# A nanobody against an ABM domain-containing protein, mutant by mutant

The starting design was a 119-residue nanobody whose three CDR loops sat against a mostly helical face of its target, an ABM domain-containing protein. Every structure and binding outcome here was computed, and none was measured in an experiment.

Target sequence: MTAVQFVLIIHDVADYDAWKAVFDDAASLRRDAGELSYQVLCDDTDPNRVVHFSQWRSLAEARNFFESERLVEIRAHAGVESPAFLYLNQRASGDLRRSPTSLGVGAGRKQCAVEPGG

Starting nanobody: EVQLVESGGGLVQPGRSLTLSCAASGFDIGFNLMGWYRQAPGKQRELVAAIIASSTRYADSVKGRFTISRDNAKNSIYLQMNSLRPEDTALYYCARILYRGRGLEVIVWGQGTQVTVSS

Backbone model:
Amino acid sequence: MTAVQFVLIIHDVADYDAWKAVFDDAASLRRDAGELSYQVLCDDTDPNRVVHFSQWRSLAEARNFFESERLVEIRAHAGVESPAFLYLNQRASGDLRRSPTSLGVGAGRKQCAVEPGG
Amino acid sequence: EVQLVESGGGLVQPGRSLTLSCAASGFDIGFNLMGWYRQAPGKQRELVAAIIASSTRYADSVKGRFTISRDNAKNSIYLQMNSLRPEDTALYYCARILYRGRGLEVIVWGQGTQVTVSS
Repeated sequence: MTAVQFVLIIHDVADYDAWKAVFDDAASLRRDAGELSYQVLCDDTDPNRVVHFSQWRSLAEARNFFESERLVEIRAHAGVESPAFLYLNQRASGDLRRSPTSLGVGAGRKQCAVEPGG
Repeated sequence: EVQLVESGGGLVQPGRSLTLSCAASGFDIGFNLMGWYRQAPGKQRELVAAIIASSTRYADSVKGRFTISRDNAKNSIYLQMNSLRPEDTALYYCARILYRGRGLEVIVWGQGTQVTVSS
């Protein structure tokens, strides 16, 4: 059975802007290693306590990537301290909102302005 | 073998500009924290500027006058020094740096290039 698989990494960073710059620069490395999507979250009382929550093609690939000597070195340069890793299989998911947005306002969402590409 | 080789130092008049270069070999600077330190006569080495990815930081004494940059294709970093002052006179070192807690530790030093700002 193919489970939806996630990695949750909690770490303290010495400088969020420096860490985020490295994180963004390494996006292709993570994609090639098997990362599918991510969220970057911060503790609401400590903006340098950063959570990287990501969906992965395979937990084996994610382990190989994050625990590699290359990533240990990258984290040292990026100022990451005390990383904690959880390698997770999804067991359940749900949506507890009522669904007013399902009433047919399409993905276009009235995109009538000249928006810079995005 | 890991090496850092600086160039571009010299004697210049106050108010002029210089560009320092540092070529790295034996490792890829791509995700490394790199920087420039300087040591004036009788003083300890001090951080001038650091760069990792697109993030930069500067010592207060050089902010607005100096710009650190990188060129990954040439495996090099640079220090553009504008509006030079006599107090910028120092031996300038390229450095490969790690965080140690919230502090910095230099793990590789270059040989240094002398910058002298004098009338």

Residues are numbered sequentially along each chain, not by an antibody scheme. In CDR1, F31 lay against target V22, D25, A26, L29 and I74. In CDR2, I52, A53 and S55 covered the target helix around A18, A21 and V22. In CDR3, R96 formed a salt bridge with target E73, while L98 and Y99 rested along target A76 to G79. Target H77 was hydrogen-bonded to binder N32 and to the backbones of binder L33 and I97.

## 1. F31→R/N32→S

The mutant F31→R/N32→S was a far poorer predicted binder than the start. It could not be placed reliably on the target, so its contacts were unknown. Arginine probably suited the largely nonpolar patch under binder F31 badly, although shortening binder N32 could also have disturbed the hold on target H77.

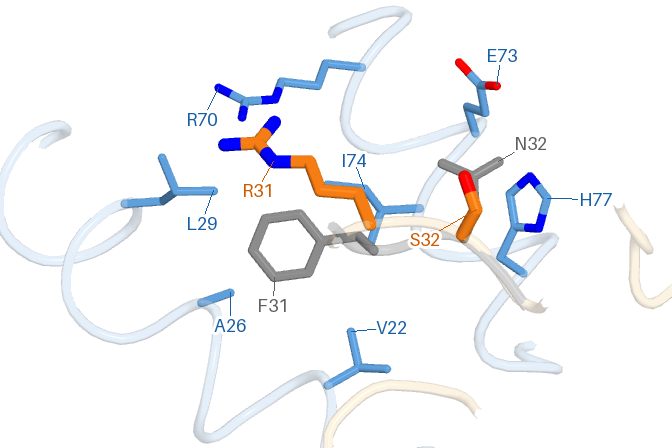
F31→R/N32→S overlaid on the earlier pose near target V22, L29, I74 and H77, with old side chains gray, new ones orange and target residues blue. Throughout, dashed lines are the polar contacts of just the one model drawn; the text follows the consensus of the predictions, so the two can differ.

## 2. G101→A

G101→A, in CDR3, ranked lower than the start. Glycine had grazed target A14 and E81, whereas alanine grazed only E81, and binder framework residue R70 gained a salt bridge to target D25. These contacts did not explain the loss.

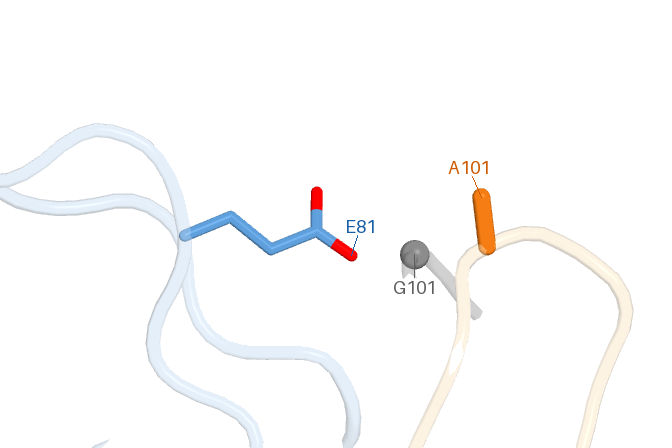
G101→A beside target E81.

## 3. G101→P

G101→P was also predicted to bind more weakly. Proline brushed only target E81, and binder Y99 stopped packing against target H77. Since both alanine and proline fared worse, the loop may have needed the backbone freedom or small size of glycine.

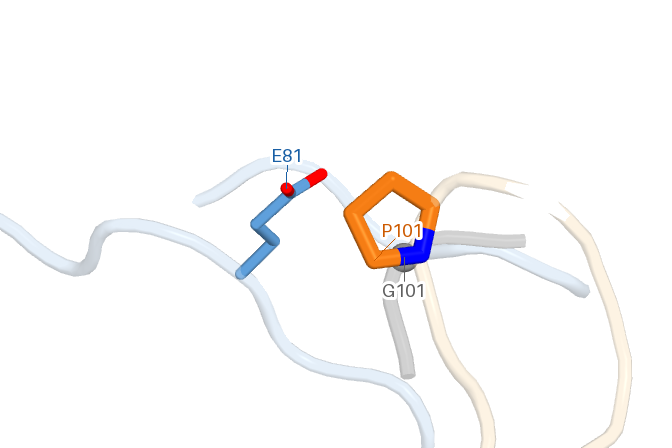
G101→P beside target E81.

## 4. N32→Q/I52→L/Y99→F

N32→Q/I52→L/Y99→F brought a large predicted loss and left no dependable pose. The replacements looked conservative: a longer amide, a shifted branch point and a deleted hydroxyl. However, all three original residues had touched target H77, so small changes of shape may have added up around that ring.

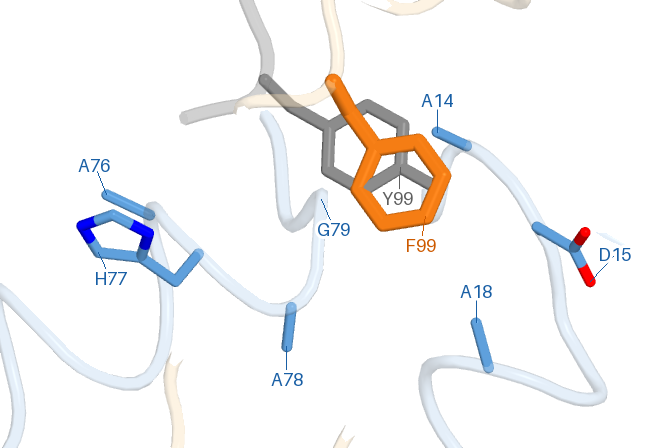
Y99→F near target A14, H77, A78 and G79.

## 5. I52→K/A53→L/R102→S

I52→K/A53→L/R102→S ranked far lower, and its position on the target was uncertain. Binder I52 and A53 had both sat against target V22, while R102 in CDR3 had only skimmed target V13, A14 and N48. Burying a lysine charge or crowding the helix with leucine were plausible causes, but neither was tested alone.

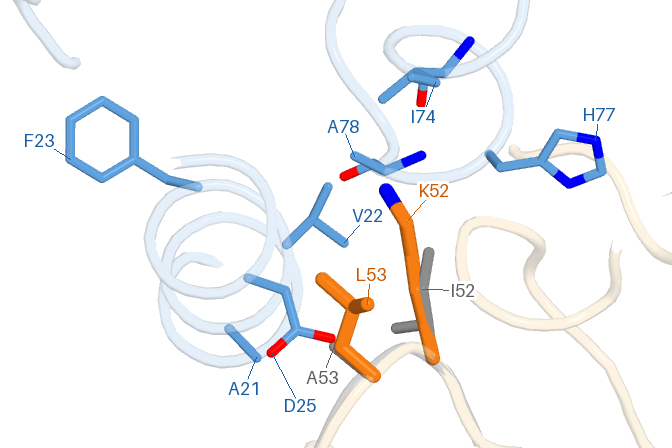
I52→K/A53→L overlaid on the earlier pose near target A21, V22, D25 and H77.

## 6. S54→Y

S54→Y, in CDR2, was predicted to be strongly deleterious. Serine had made only glancing contact with target A21, yet the mutant had no trustworthy pose. The bulky ring may have lacked room or reshaped the loop, since a lightly contacting position need not be a spacious one.

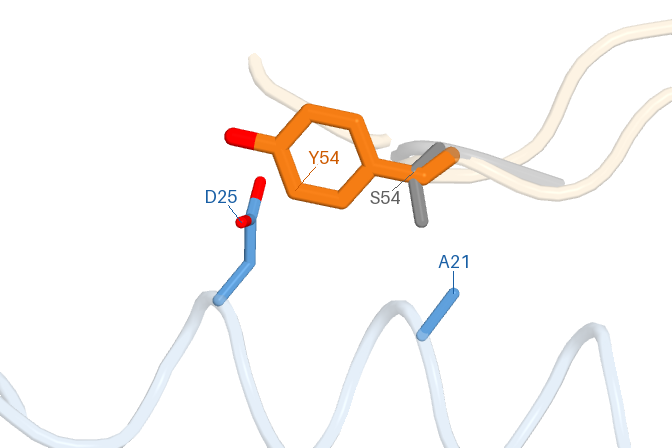
S54→Y overlaid on the earlier pose near target A21 and D25.

## 7. N32→A

N32→A made a poorer predicted binder. Asparagine had packed against target H77 and hydrogen-bonded to it, but alanine hardly reached it. The backbone bonds from binder L33 and I97 to H77 also vanished, as did the packing of binder L98 on target A76. This suggested that position 32 needed enough side chain to help seat the histidine against its other partners.

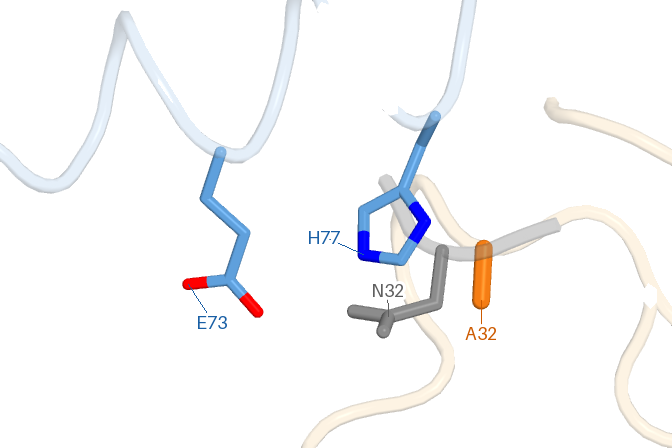
N32→A near target E73 and H77.

## 8. A53→S

A53→S was predicted to bind more tightly than the start and became the working design. Serine kept alanine's packing against target A21, V22 and D25 and added a hydrogen bond to D25. A small hydroxyl can reach a carboxylate without crowding its neighbours, which probably explained the gain. Binder Y99 lost its contact with target H77, apparently at a tolerable cost.

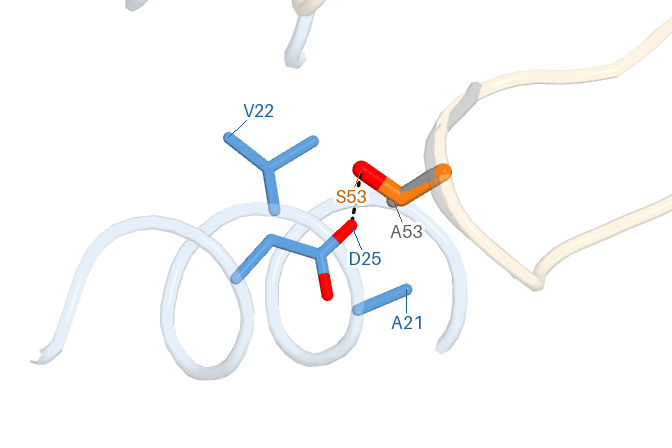
A53→S near target A21, V22 and D25.

## 9. G30→R/I97→M

G30→R/I97→M gave a further predicted gain, and both replacements joined the working design. Binder G30 had lacked any steady contact, whereas arginine formed a salt bridge with target D25 and a hydrogen bond to its backbone. Binder M97 kept the backbone bond to target H77, and binder Y99 regained its packing there. The new charge pair was the more visible explanation, but the two replacements were not separated.

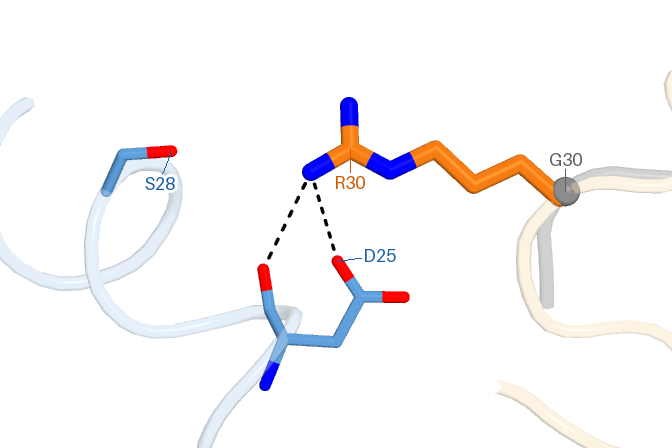
G30→R near target D25 and S28.

## 10. S53→G/L98→F/Y99→E

S53→G/L98→F/Y99→E ranked far below the working design and yielded no reliable complex. Glycine removed the hydroxyl that had bonded to target D25, and phenylalanine enlarged a side chain that had fitted against target A76 and H77. Glutamate put a charge where a ring had covered target A14, A78 and G79. Any of these could have contributed.

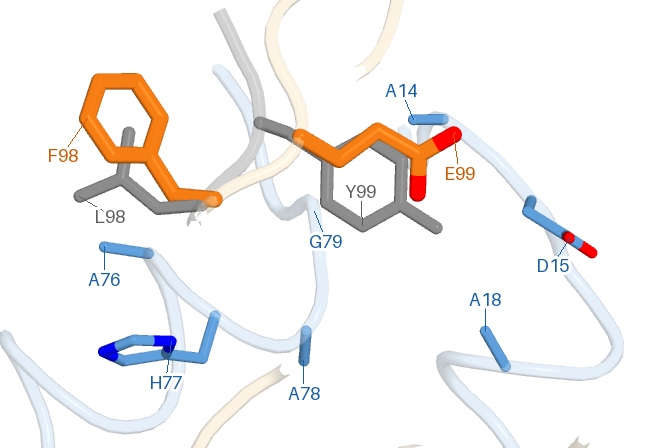
L98→F/Y99→E overlaid on the earlier pose near target A14, D15, A76 and H77.

## 11. R96→Q/L98→S/G101→Y

The CDR3 mutant R96→Q/L98→S/G101→Y was predicted to bind much more weakly, and its placement was unresolved. Binder R96 and G101 had touched the target only lightly in the working design, while L98 had rested on target A76 and H77. Losing leucine's nonpolar surface may have mattered, as may replacing a glycine already found to be sensitive.

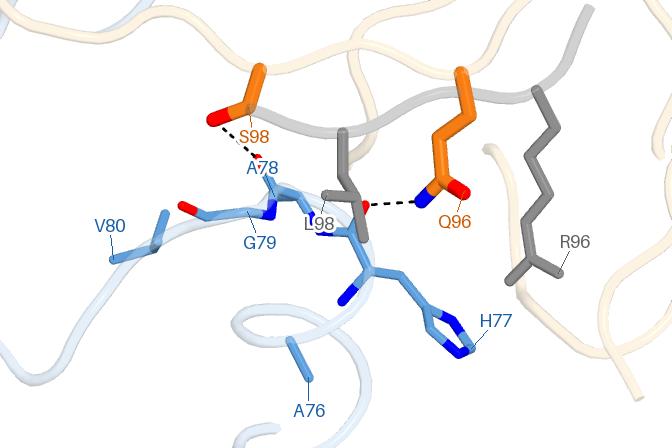
R96→Q/L98→S near target A76, H77 and A78.

## 12. Y99→W

Y99→W was predicted to be roughly neutral and was not adopted. Tryptophan kept contact with target A14 and G79, but traded packing on target H77 and A78 for packing on D15 and a hydrogen bond to the H77 backbone. The exchanges seemed to balance, leaving either aromatic residue acceptable.

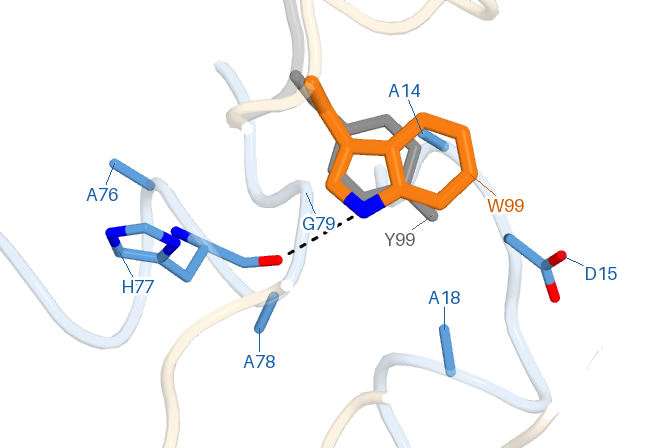
Y99→W near target A14, D15, H77 and G79.

## 13. N32→T/S55→Y/Y99→W

N32→T/S55→Y/Y99→W was a better predicted binder, and all three replacements were carried forward. Where binder S55 had touched only target A18, tyrosine spread over D15, D17 and A18 and hydrogen-bonded to D15. Binder R57 gained a salt bridge to the same aspartate. Binder W99 again bonded to the target H77 backbone and now reached target A18, which binder I52 released. Binder T32 packed against H77 without asparagine's hydrogen bond.

Because Y99→W alone had been neutral, the gain probably involved the other replacements. The new contacts around target D15 pointed to the tyrosine, though no mutant isolated it.

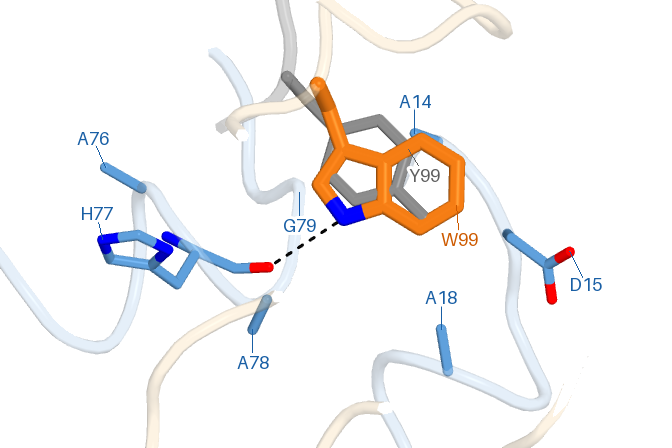
Y99→W near target A14, D15, A18 and H77.

## 14. R30→K/I52→P

A large predicted loss followed R30→K/I52→P, for which no credible pose emerged. Lysine kept the charge but may not have reproduced arginine's bonds to target D25. Proline, which restricts the backbone and lacks an amide hydrogen, could have distorted CDR2 where isoleucine had met target V22 and H77.

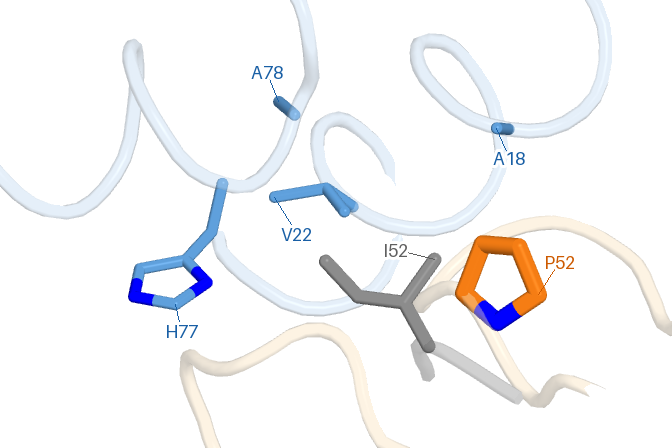
I52→P overlaid on the earlier pose near target A18, V22 and H77.

## 15. F31→N/T32→Q

F31→N/T32→Q ranked far lower than the working design. Phenylalanine had packed against target D25, A26, L29 and I74, whereas asparagine made only faint contacts. Target D25 also lost its bonds to binder R30 and its packing with binder S53. New hydrogen bonds, from binder Q32 to target E73 and H77 and from S53 to the target A21 backbone, did not compensate. As in the first mutant, losing the ring was a likely cause, but position 32 had changed both times.

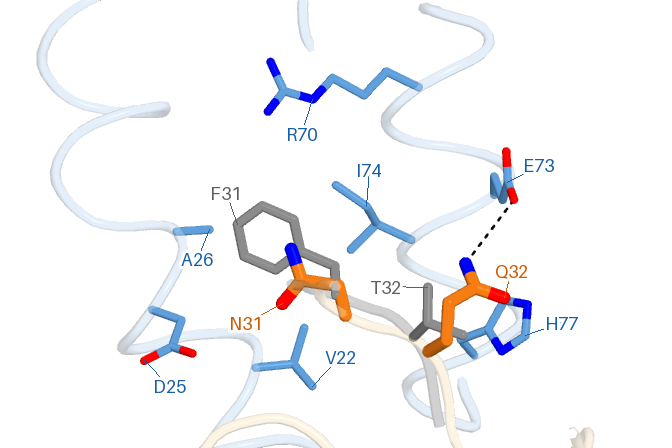
F31→N/T32→Q near target V22, D25, E73, I74 and H77.

## 16. R30→K/I52→M/R96→N

R30→K/I52→M/R96→N was a much poorer predicted binder. Lysine scarcely reached target D25, asparagine gave up the salt bridge from binder R96 to target E73, and binder R57 lost its bridge to target D15. Methionine added target A18 and A78 to isoleucine's contacts, while binder W99 shifted from A18 to A78. The broader packing apparently could not make up for the missing charge pairs.

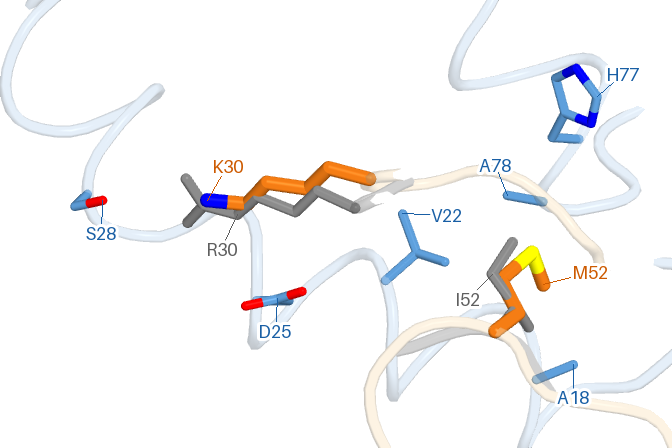
R30→K/I52→M near target A18, V22, D25 and H77.

## 17. S53→A/W99→Y/E105→R

S53→A/W99→Y/E105→R was predicted to be deleterious, so the working design stood. Alanine kept its packing but lost the hydrogen bond to target D25, and tyrosine lost the bond to the target H77 backbone. The bridge from binder R57 to target D15 also disappeared. Binder position 105 had no stable contact with either charge. The loss was consistent with undoing A53→S, although the other replacements may have shared in it.

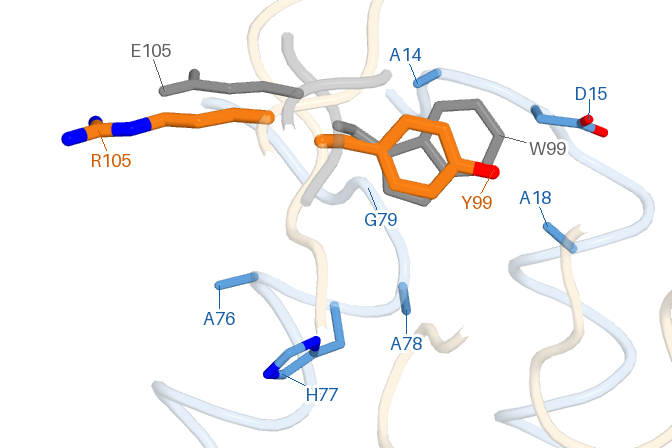
W99→Y/E105→R with target A14, D15, A18 and H77.

## The final design and what the target favors

The best design was mutant 13, which ranked far higher than the start and carried G30→R/N32→T/A53→S/S55→Y/I97→M/Y99→W.

Final nanobody: EVQLVESGGGLVQPGRSLTLSCAASGFDIRFTLMGWYRQAPGKQRELVAAIISSYTRYADSVKGRFTISRDNAKNSIYLQMNSLRPEDTALYYCARMLWRGRGLEVIVWGQGTQVTVSS

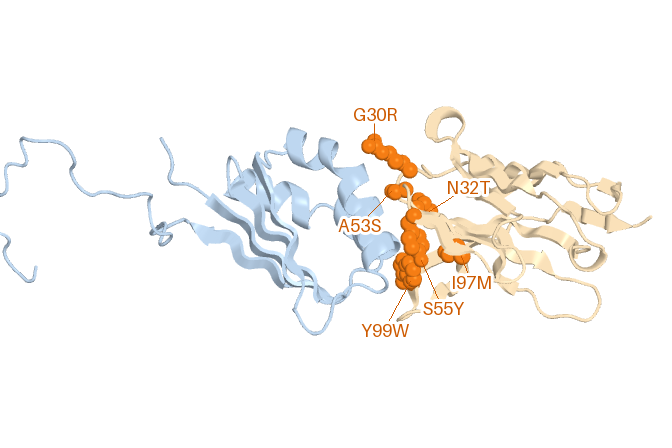
The whole final complex, with the target pale blue, the binder pale orange and side chains that differ from the start as orange spheres.

The predictions favored a binder that enclosed target H77, using backbone bonds from positions 33 and 97, threonine or asparagine at 32, and aliphatic side chains at 52 and 98. Around this centre, they favored phenylalanine at binder position 31 for the nonpolar patch at target A26, L29 and I74, and tyrosine or tryptophan at 99 for the target loops at A14 and G79.

They also favored giving the target's acidic residues partners: binder R30 and a small hydroxyl at 53 for D25, binder Y55 and R57 for D15, and binder R96 for E73. Of these, only serine 53 was tested alone.

The clearest things to avoid in the binder were alanine at 32, tyrosine at 54 and giving up glycine at 101. Less certainly, because the evidence came from combined replacements, the predictions disfavored polar or charged residues in place of the rings at 31 and 99, lysine or proline at 52, and lysine in place of arginine at 30.